The target was an ArnR1-like winged helix-turn-helix domain-containing protein from Candidatus Nitrosocosmicus oleophilus. The site combined a helical surface with neighbouring strands and a loop, and the binder was an antibody Fv.

Target sequence: MLLSLKEDLIVKILEISKEGIAKSKIFESLTYLSKSQINRTLAYIVDNRMLQFTEINLQYVTTDKGLSYLEDRYNQKL

Starting design: VH: QVQLQQSGTELVMPGASVKMSCKASGYTFTSHSMHWVKQRPGQGLEWIGSIFPYNGKTSHNEKFKGKATLTVDESSSTAYMQLSSLTSEDSAVYFCSRLFEGLKYLEYWGQGTSVTVSS VL: DIVLTQSPAILSVSPGERVSFSCRASQNIGDYLHWYQQRTNESPRLIIKYIDMLQSGIPSRFSGSGSGTDFTLSINSVESEDIADYYCQQTESDPWTFGGGTKLELK

Predicted complex (target, then binder):
Amino acid sequence: MLLSLKEDLIVKILEISKEGIAKSKIFESLTYLSKSQINRTLAYIVDNRMLQFTEINLQYVTTDKGLSYLEDRYNQKL
Amino acid sequence: QVQLQQSGTELVMPGASVKMSCKASGYTFTSHSMHWVKQRPGQGLEWIGSIFPYNGKTSHNEKFKGKATLTVDESSSTAYMQLSSLTSEDSAVYFCSRLFEGLKYLEYWGQGTSVTVSS
Amino acid sequence: DIVLTQSPAILSVSPGERVSFSCRASQNIGDYLHWYQQRTNESPRLIIKYIDMLQSGIPSRFSGSGSGTDFTLSINSVESEDIADYYCQQTESDPWTFGGGTKLELK
């Protein structure tokens, strides 16, 4: 049985990463979730090229593709 | 597309050192750590250590501290591993593999460098 | 160091059969368990990450399951290109370790 990815968690990670975020801050922002859920969601996001790692400040930043994903999800909820 | 091109086969004498390379292309070199893995016939796979090219930070399997030295040349997008004081136990295929910084699985692998230490 | 024990050492099957590979950890490793395939004279290839997440480009006949200390890789209908060695790996703690491998061969 495959563990499901929560679309809301994908959206949340992309939102908090818009202006850059350290990996530790992602985990701190989501302490109500298991490390497993966060790691799996990060792997999915990276596999889909929605997150990049910046050399400045050693941070993750939502890519243009990730921003498009967010816009698509917002439009569907309307 | 991601490519990891490793240097060629090494035939070396016991007690010598060897330095092998892993040239990366198709991605931002400093956004991914480079890992090294040893494979001896019948011994399976052993993790040697990693280096994060952005800041040169390394982590080693304690078994390989003093044996393996990991470095990078950011300008050429190349990672290096030097093995010192070679013995027959060092005869193996050595792989480089990259990992998006912060994740914990080895997603792309080089083709391997074969090292043979003559007896 | 965390020891991963893979069993059996060799699996012999006919094409089309379902197979399962076992990996057991010496302590709880959460979901930090990954599977690699290595064909003869090739480098390892990631097939499953975090227990059950299929890597992009890997056929859907591969699946993973398990938790804690007991993990399984399955191929629901073996094809000839699946003949390879299979390794599990834990990345819960340093040093990262691999299982001893299971060889899949055709009868």

The helical surface included target S36, N39, R40, A43, V46 and D47. The strands supplied F53, L58 and Y60, and the loop supplied E55. Binder residues are marked VH or VL and numbered sequentially along each chain, rather than by an antibody scheme. All structures and shifts in binding were computed by a model, not measured.

At the start, VL Y50 lay against target N39, R40 and A43, while VH F100 and VH L103 covered target V46 and A43. Each trial altered the best design so far, called the working design, and only improvements were kept.

Trial 1 combined VL D31E and VL K49R. Predicted binding trailed that of the working design. VL D31 had hydrogen-bonded to target S36, and VL K49 had formed a salt bridge with target D47. Both changes preserved charge but lengthened the side chain, which may have disturbed those pairings. The variant could not be placed reliably, so the cause remained open.

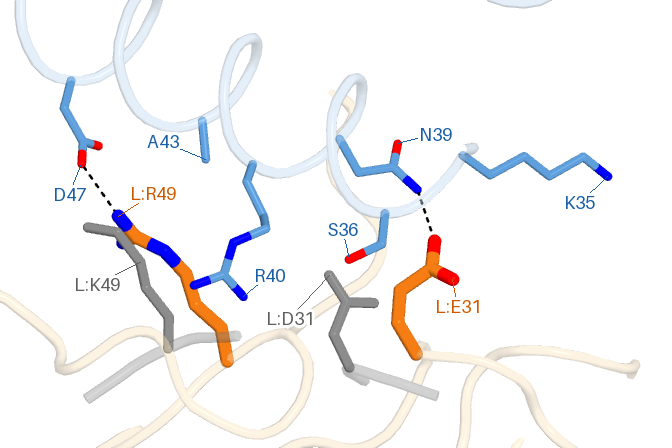
VL D31E and VL K49R near target S36 and D47, with old side chains in gray, new ones in orange and target residues in blue. Each close-up shows one of several predicted models, with close polar atoms joined by dashes; some don't hold up in repeat predictions, and the text doesn't count them.

Trial 2 made VL D31F. Set against the working design, this variant was predicted to be a roughly equivalent binder. The ring gave up the hydrogen bond to target S36 and rested against K35, S36 and N39. Elsewhere, VH S31 reached target T54, but VL Y32 lost its bond to target N39 and VL Y50 left target A43. Gains and losses apparently balanced.

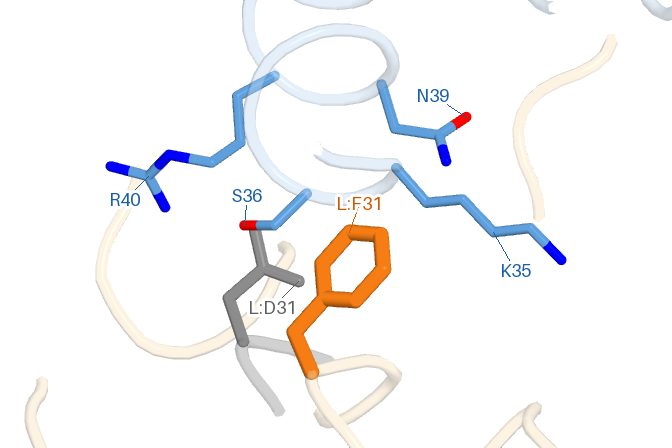
VL D31F with target K35, S36, N39 and R40.

In trial 3, with VH F100D and VL D31N, the binder was predicted to hold the target less firmly. No dependable pose emerged. Putting a carboxylate where a ring had covered hydrophobic target V46 was plausibly costly, though the change beside target S36 could also have contributed.

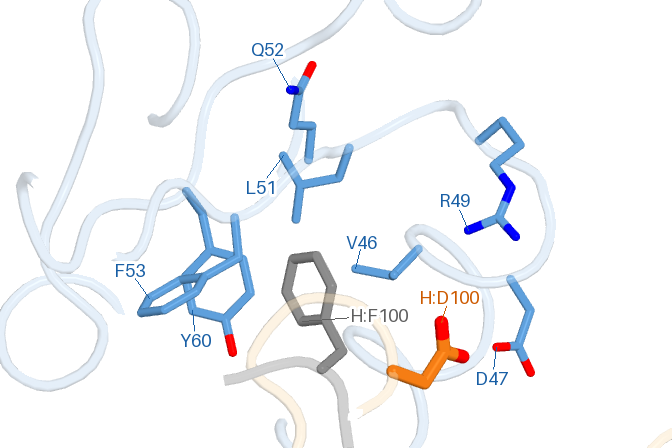
VH F100D with target V46, D47, F53 and Y60.

Trial 4 tested VH Y54F, and the computed verdict was neutral. Without its hydroxyl, the ring went from grazing target I56 to resting against it, and VL M53 reached target Y44. This extra packing brought no clear benefit.

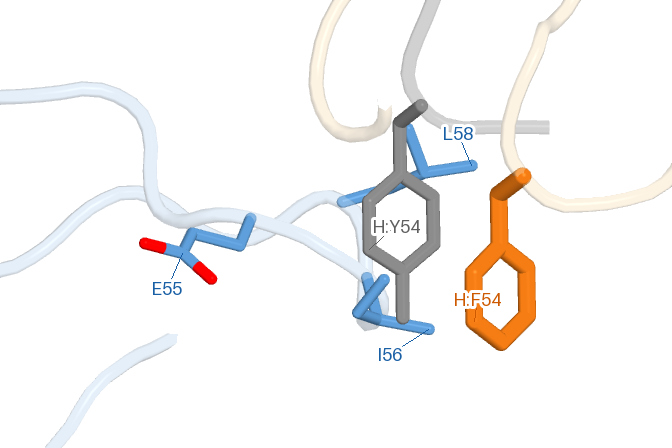
VH Y54F with target E55, I56 and L58.

Trial 5 paired VH F52Y with VL Y32F. Modelled binding fell behind that of the working design. VH F52 had made no lasting target contact, whereas VL Y32 had hydrogen-bonded to target N39, something a phenylalanine side chain cannot do. With the new pose uncertain, neither change could be singled out.

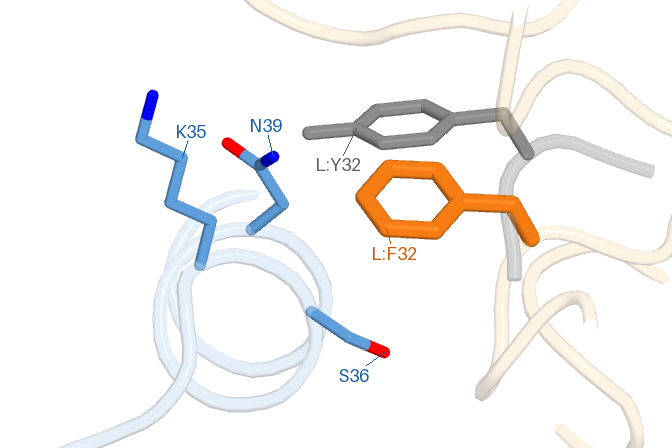
VL Y32F with target K35, S36 and N39.

Trial 6 combined VH F100Y and VL Y32G. The variant was a stronger predicted binder and became the working design. VH Y100 still covered target V46, while VL G32 made no stable contact. VL D31 lost its bond to target S36 but settled against R40, and VL M53 met target Y44. The hydrogen bond to target N39 was therefore dispensable here. Removing a bulky ring may have let VL sit differently, although the two changes were not tested apart.

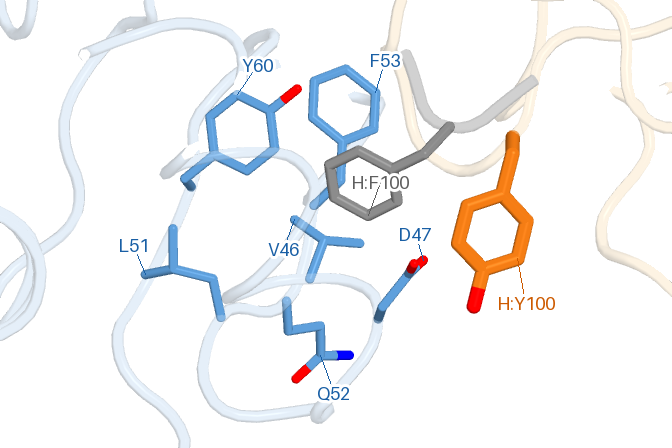
VH F100Y with target V46, F53 and Y60.

With VL Y50F in trial 7, the modelled binder held the target more firmly, and the change was kept. In the working design, the tyrosine had touched only target N39 and A43. Phenylalanine retained both and recovered the packing and backbone hydrogen bond with target R40 seen at the start. A ring without a polar hydroxyl seemed to fit this helix better.

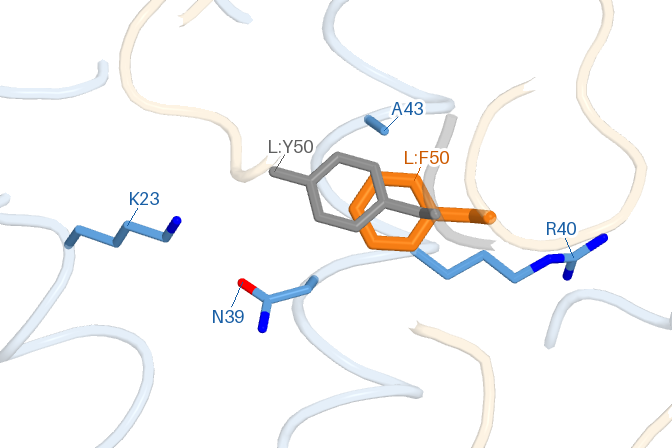
VL Y50F with target N39, R40 and A43.

Trial 8 tested VH L103G, and the predicted verdict was a loss. Leucine had covered the hydrophobic patch of target L42, A43 and V46, and glycine had no side chain to take its place. The pose shifted, with target E55 leaving VH T28 for hydrogen bonds to VH S31 and VH S33. These apparently did not compensate for the uncovered patch.

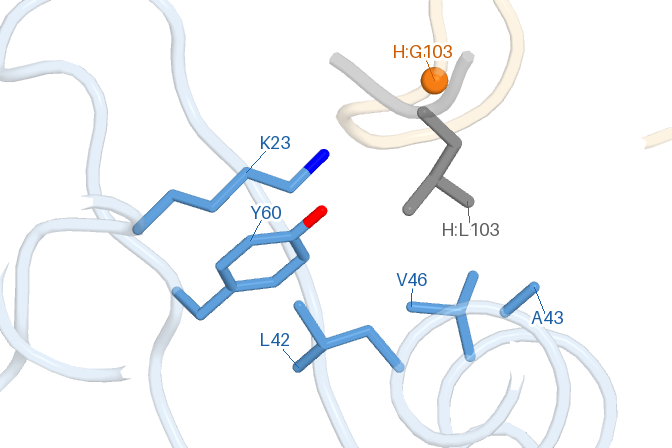
VH L103G with target L42, A43 and V46.

Trial 9 joined VL F50Y to VL I51A. Predicted binding trailed far behind that of the working design. The restored tyrosine merely brushed target R40, and the alanine lost a faint contact with target L3. VH T28 also let go of target E55, although contacts were gained at target V46 and S36. Given trial 7, the hydroxyl probably contributed, but the size of the loss could not be assigned to it alone.

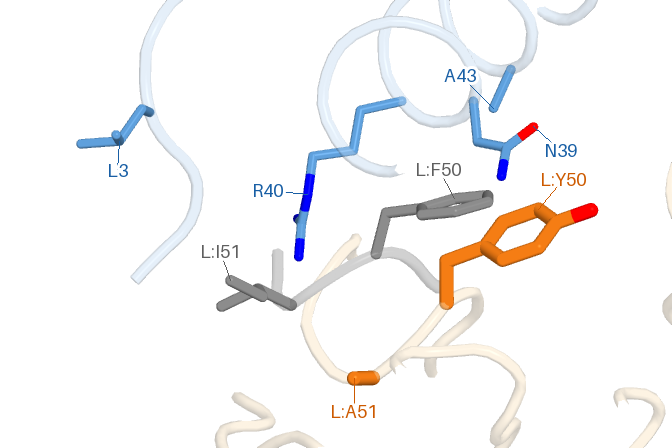
VL F50Y and VL I51A with target L3, N39, R40 and A43.

Trial 10 returned to VL D31F. Set against the working design, the variant was a stronger predicted binder, and it was carried forward. Aspartate had rested on target S36 and R40. Phenylalanine added target L3 and Q37 and a backbone hydrogen bond with S36, while VH Y54 reached target L58. The same change had been neutral in trial 2. By now the aspartate had no hydrogen bond to lose, and the neighbouring VL G32 may have left more room for a ring.

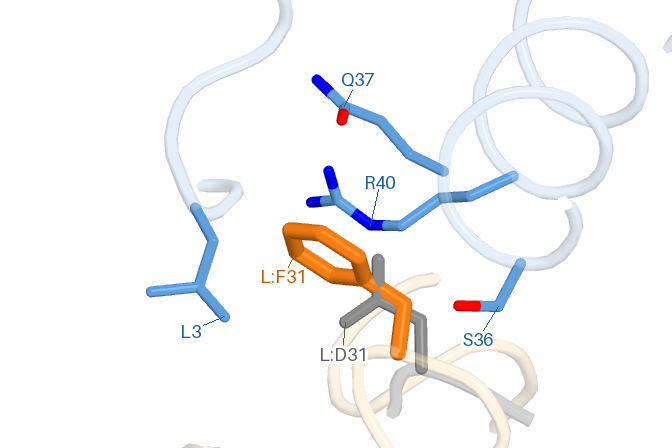
VL D31F with target L3, S36, Q37 and R40.

In trial 11, with VH Y100W and VL G32S, the binder was expected to hold the target about as firmly. Tryptophan stayed on target V46 but lacked the tyrosine's contact with target F53. Serine, like glycine, only skimmed target S36. The larger side chains found nothing new to grip.

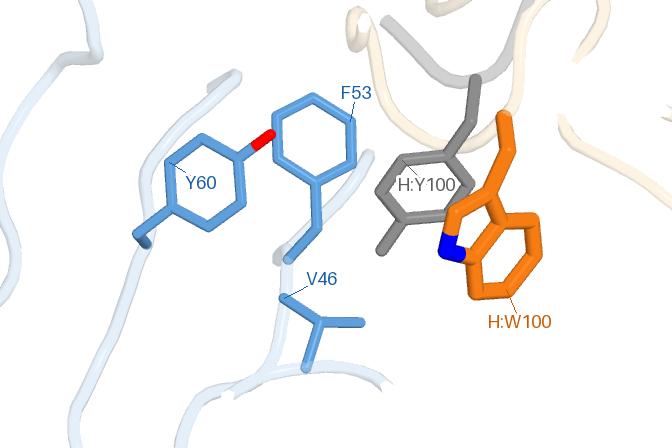
VH Y100W with target V46, F53 and Y60.

Trial 12 tested VL F50M, and the computed verdict was a large loss. Methionine only grazed target N39, R40 and A43, and the backbone hydrogen bond disappeared. The binder shifted, passing target E55 from VH T28 to VH S33 and VH F52. Hydrophobicity alone seemed insufficient, since a flexible chain lacks the broad, rigid face of a ring.

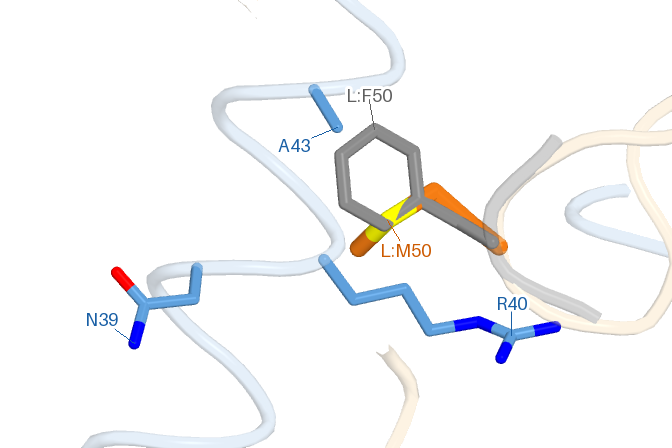
VL F50M with target N39, R40 and A43, the old binder laid onto the new pose.

Trial 13 made VH S31K. Predicted binding fell short of the working design's. Lysine kept the hydrogen bond to the backbone of target E55 and reached target L58, but formed no salt bridge. Meanwhile, VH T28 lost its packing on target E55, and VH Y54 lost target L58. The long side chain may have crowded out its neighbours.

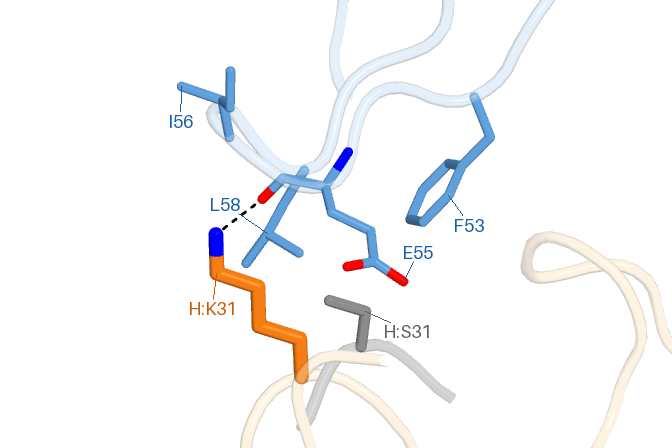
VH S31K with target F53, E55 and L58.

Trial 14 made VH T28V. Compared with the working design, the variant was an approximately equivalent binder in the model. Valine, similar in shape to threonine, preserved the packing and backbone hydrogen bond with target E55. The bond made by the threonine hydroxyl vanished, so it apparently added little.

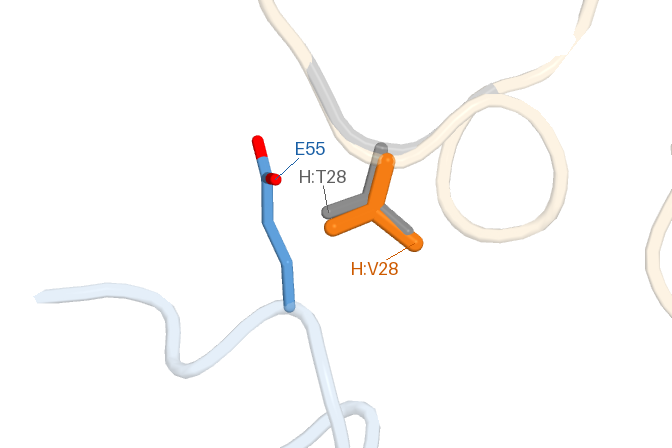
VH T28V with target E55.

With VH G102H and VH L103I in trial 15, the binder was predicted to hold the target more firmly, and both changes were kept. Histidine retained the backbone hydrogen bond with target K23, added one with Y60 and lay against F53. Isoleucine stayed on target A43 and exchanged L42 for V46. Together they seemed to bridge helix and strands better, though neither could be credited alone.

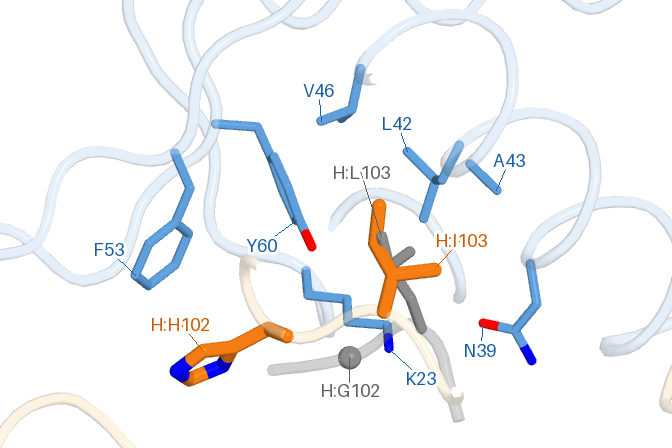
VH G102H and VH L103I with target K23, L42, A43, V46, F53 and Y60.

Trial 16 tested VH E101L with VL G32S, and the predicted verdict was neutral. Leucine reproduced the glutamate's packing on target F53 and its backbone hydrogen bond with Y60, suggesting that the charge mattered little. Serine again hardly reached target S36. Elsewhere, VH F52 gained target L58, while VH H32 lost its packing on target E55.

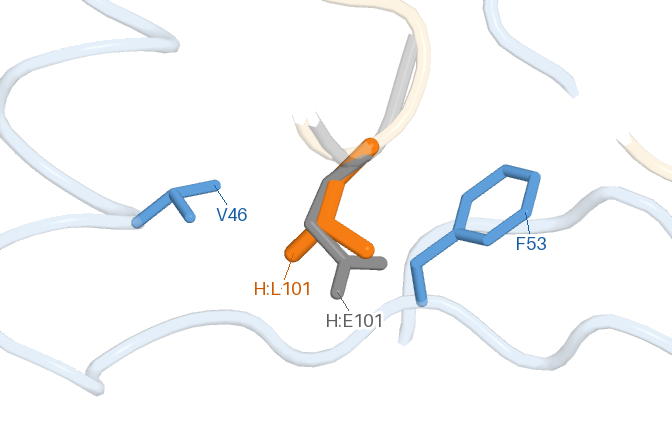
VH E101L with target V46 and F53.

The best design overall came from trial 15 and was predicted to bind far better than the start. It carried F100Y, G102H and L103I in VH, and D31F, Y32G and Y50F in VL.

Final design: VH: QVQLQQSGTELVMPGASVKMSCKASGYTFTSHSMHWVKQRPGQGLEWIGSIFPYNGKTSHNEKFKGKATLTVDESSSTAYMQLSSLTSEDSAVYFCSRLYEHIKYLEYWGQGTSVTVSS VL: DIVLTQSPAILSVSPGERVSFSCRASQNIGFGLHWYQQRTNESPRLIIKFIDMLQSGIPSRFSGSGSGTDFTLSINSVESEDIADYYCQQTESDPWTFGGGTKLELK

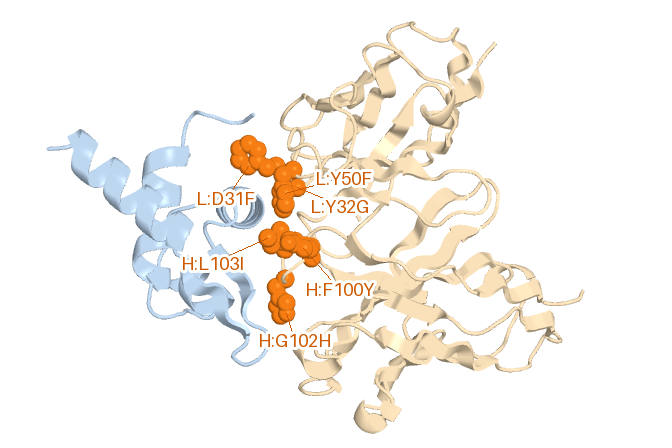
The final complex, with the target in pale blue, the binder in pale orange and side chains that differ from the start as orange spheres.

For this target, the predictions favored close hydrophobic packing along the helix. They preferred phenylalanine at VL 50, against target N39, R40 and A43, and another at VL 31, against target S36, Q37 and R40, in a design with a small residue at VL 32. Target A43 and V46 suited leucine or isoleucine at VH 103, with an aromatic ring at VH 100. Histidine at VH 102, tested with VH I103, extended the interface across target F53 and Y60.

Around this core, VL K49 and VL D52 kept salt bridges with target D47 and R40, while VH T28, VH S31 and VH H32 held target E55. Both VH 28 and VH 101 tolerated nonpolar replacements that preserved their backbone bonds. The predictions argued against methionine or tyrosine at VL 50, glycine at VH 103 and lysine at VH 31. Less certainly, because each came with a second change, they also disfavored aspartate at VH 100 and arginine at VL 49.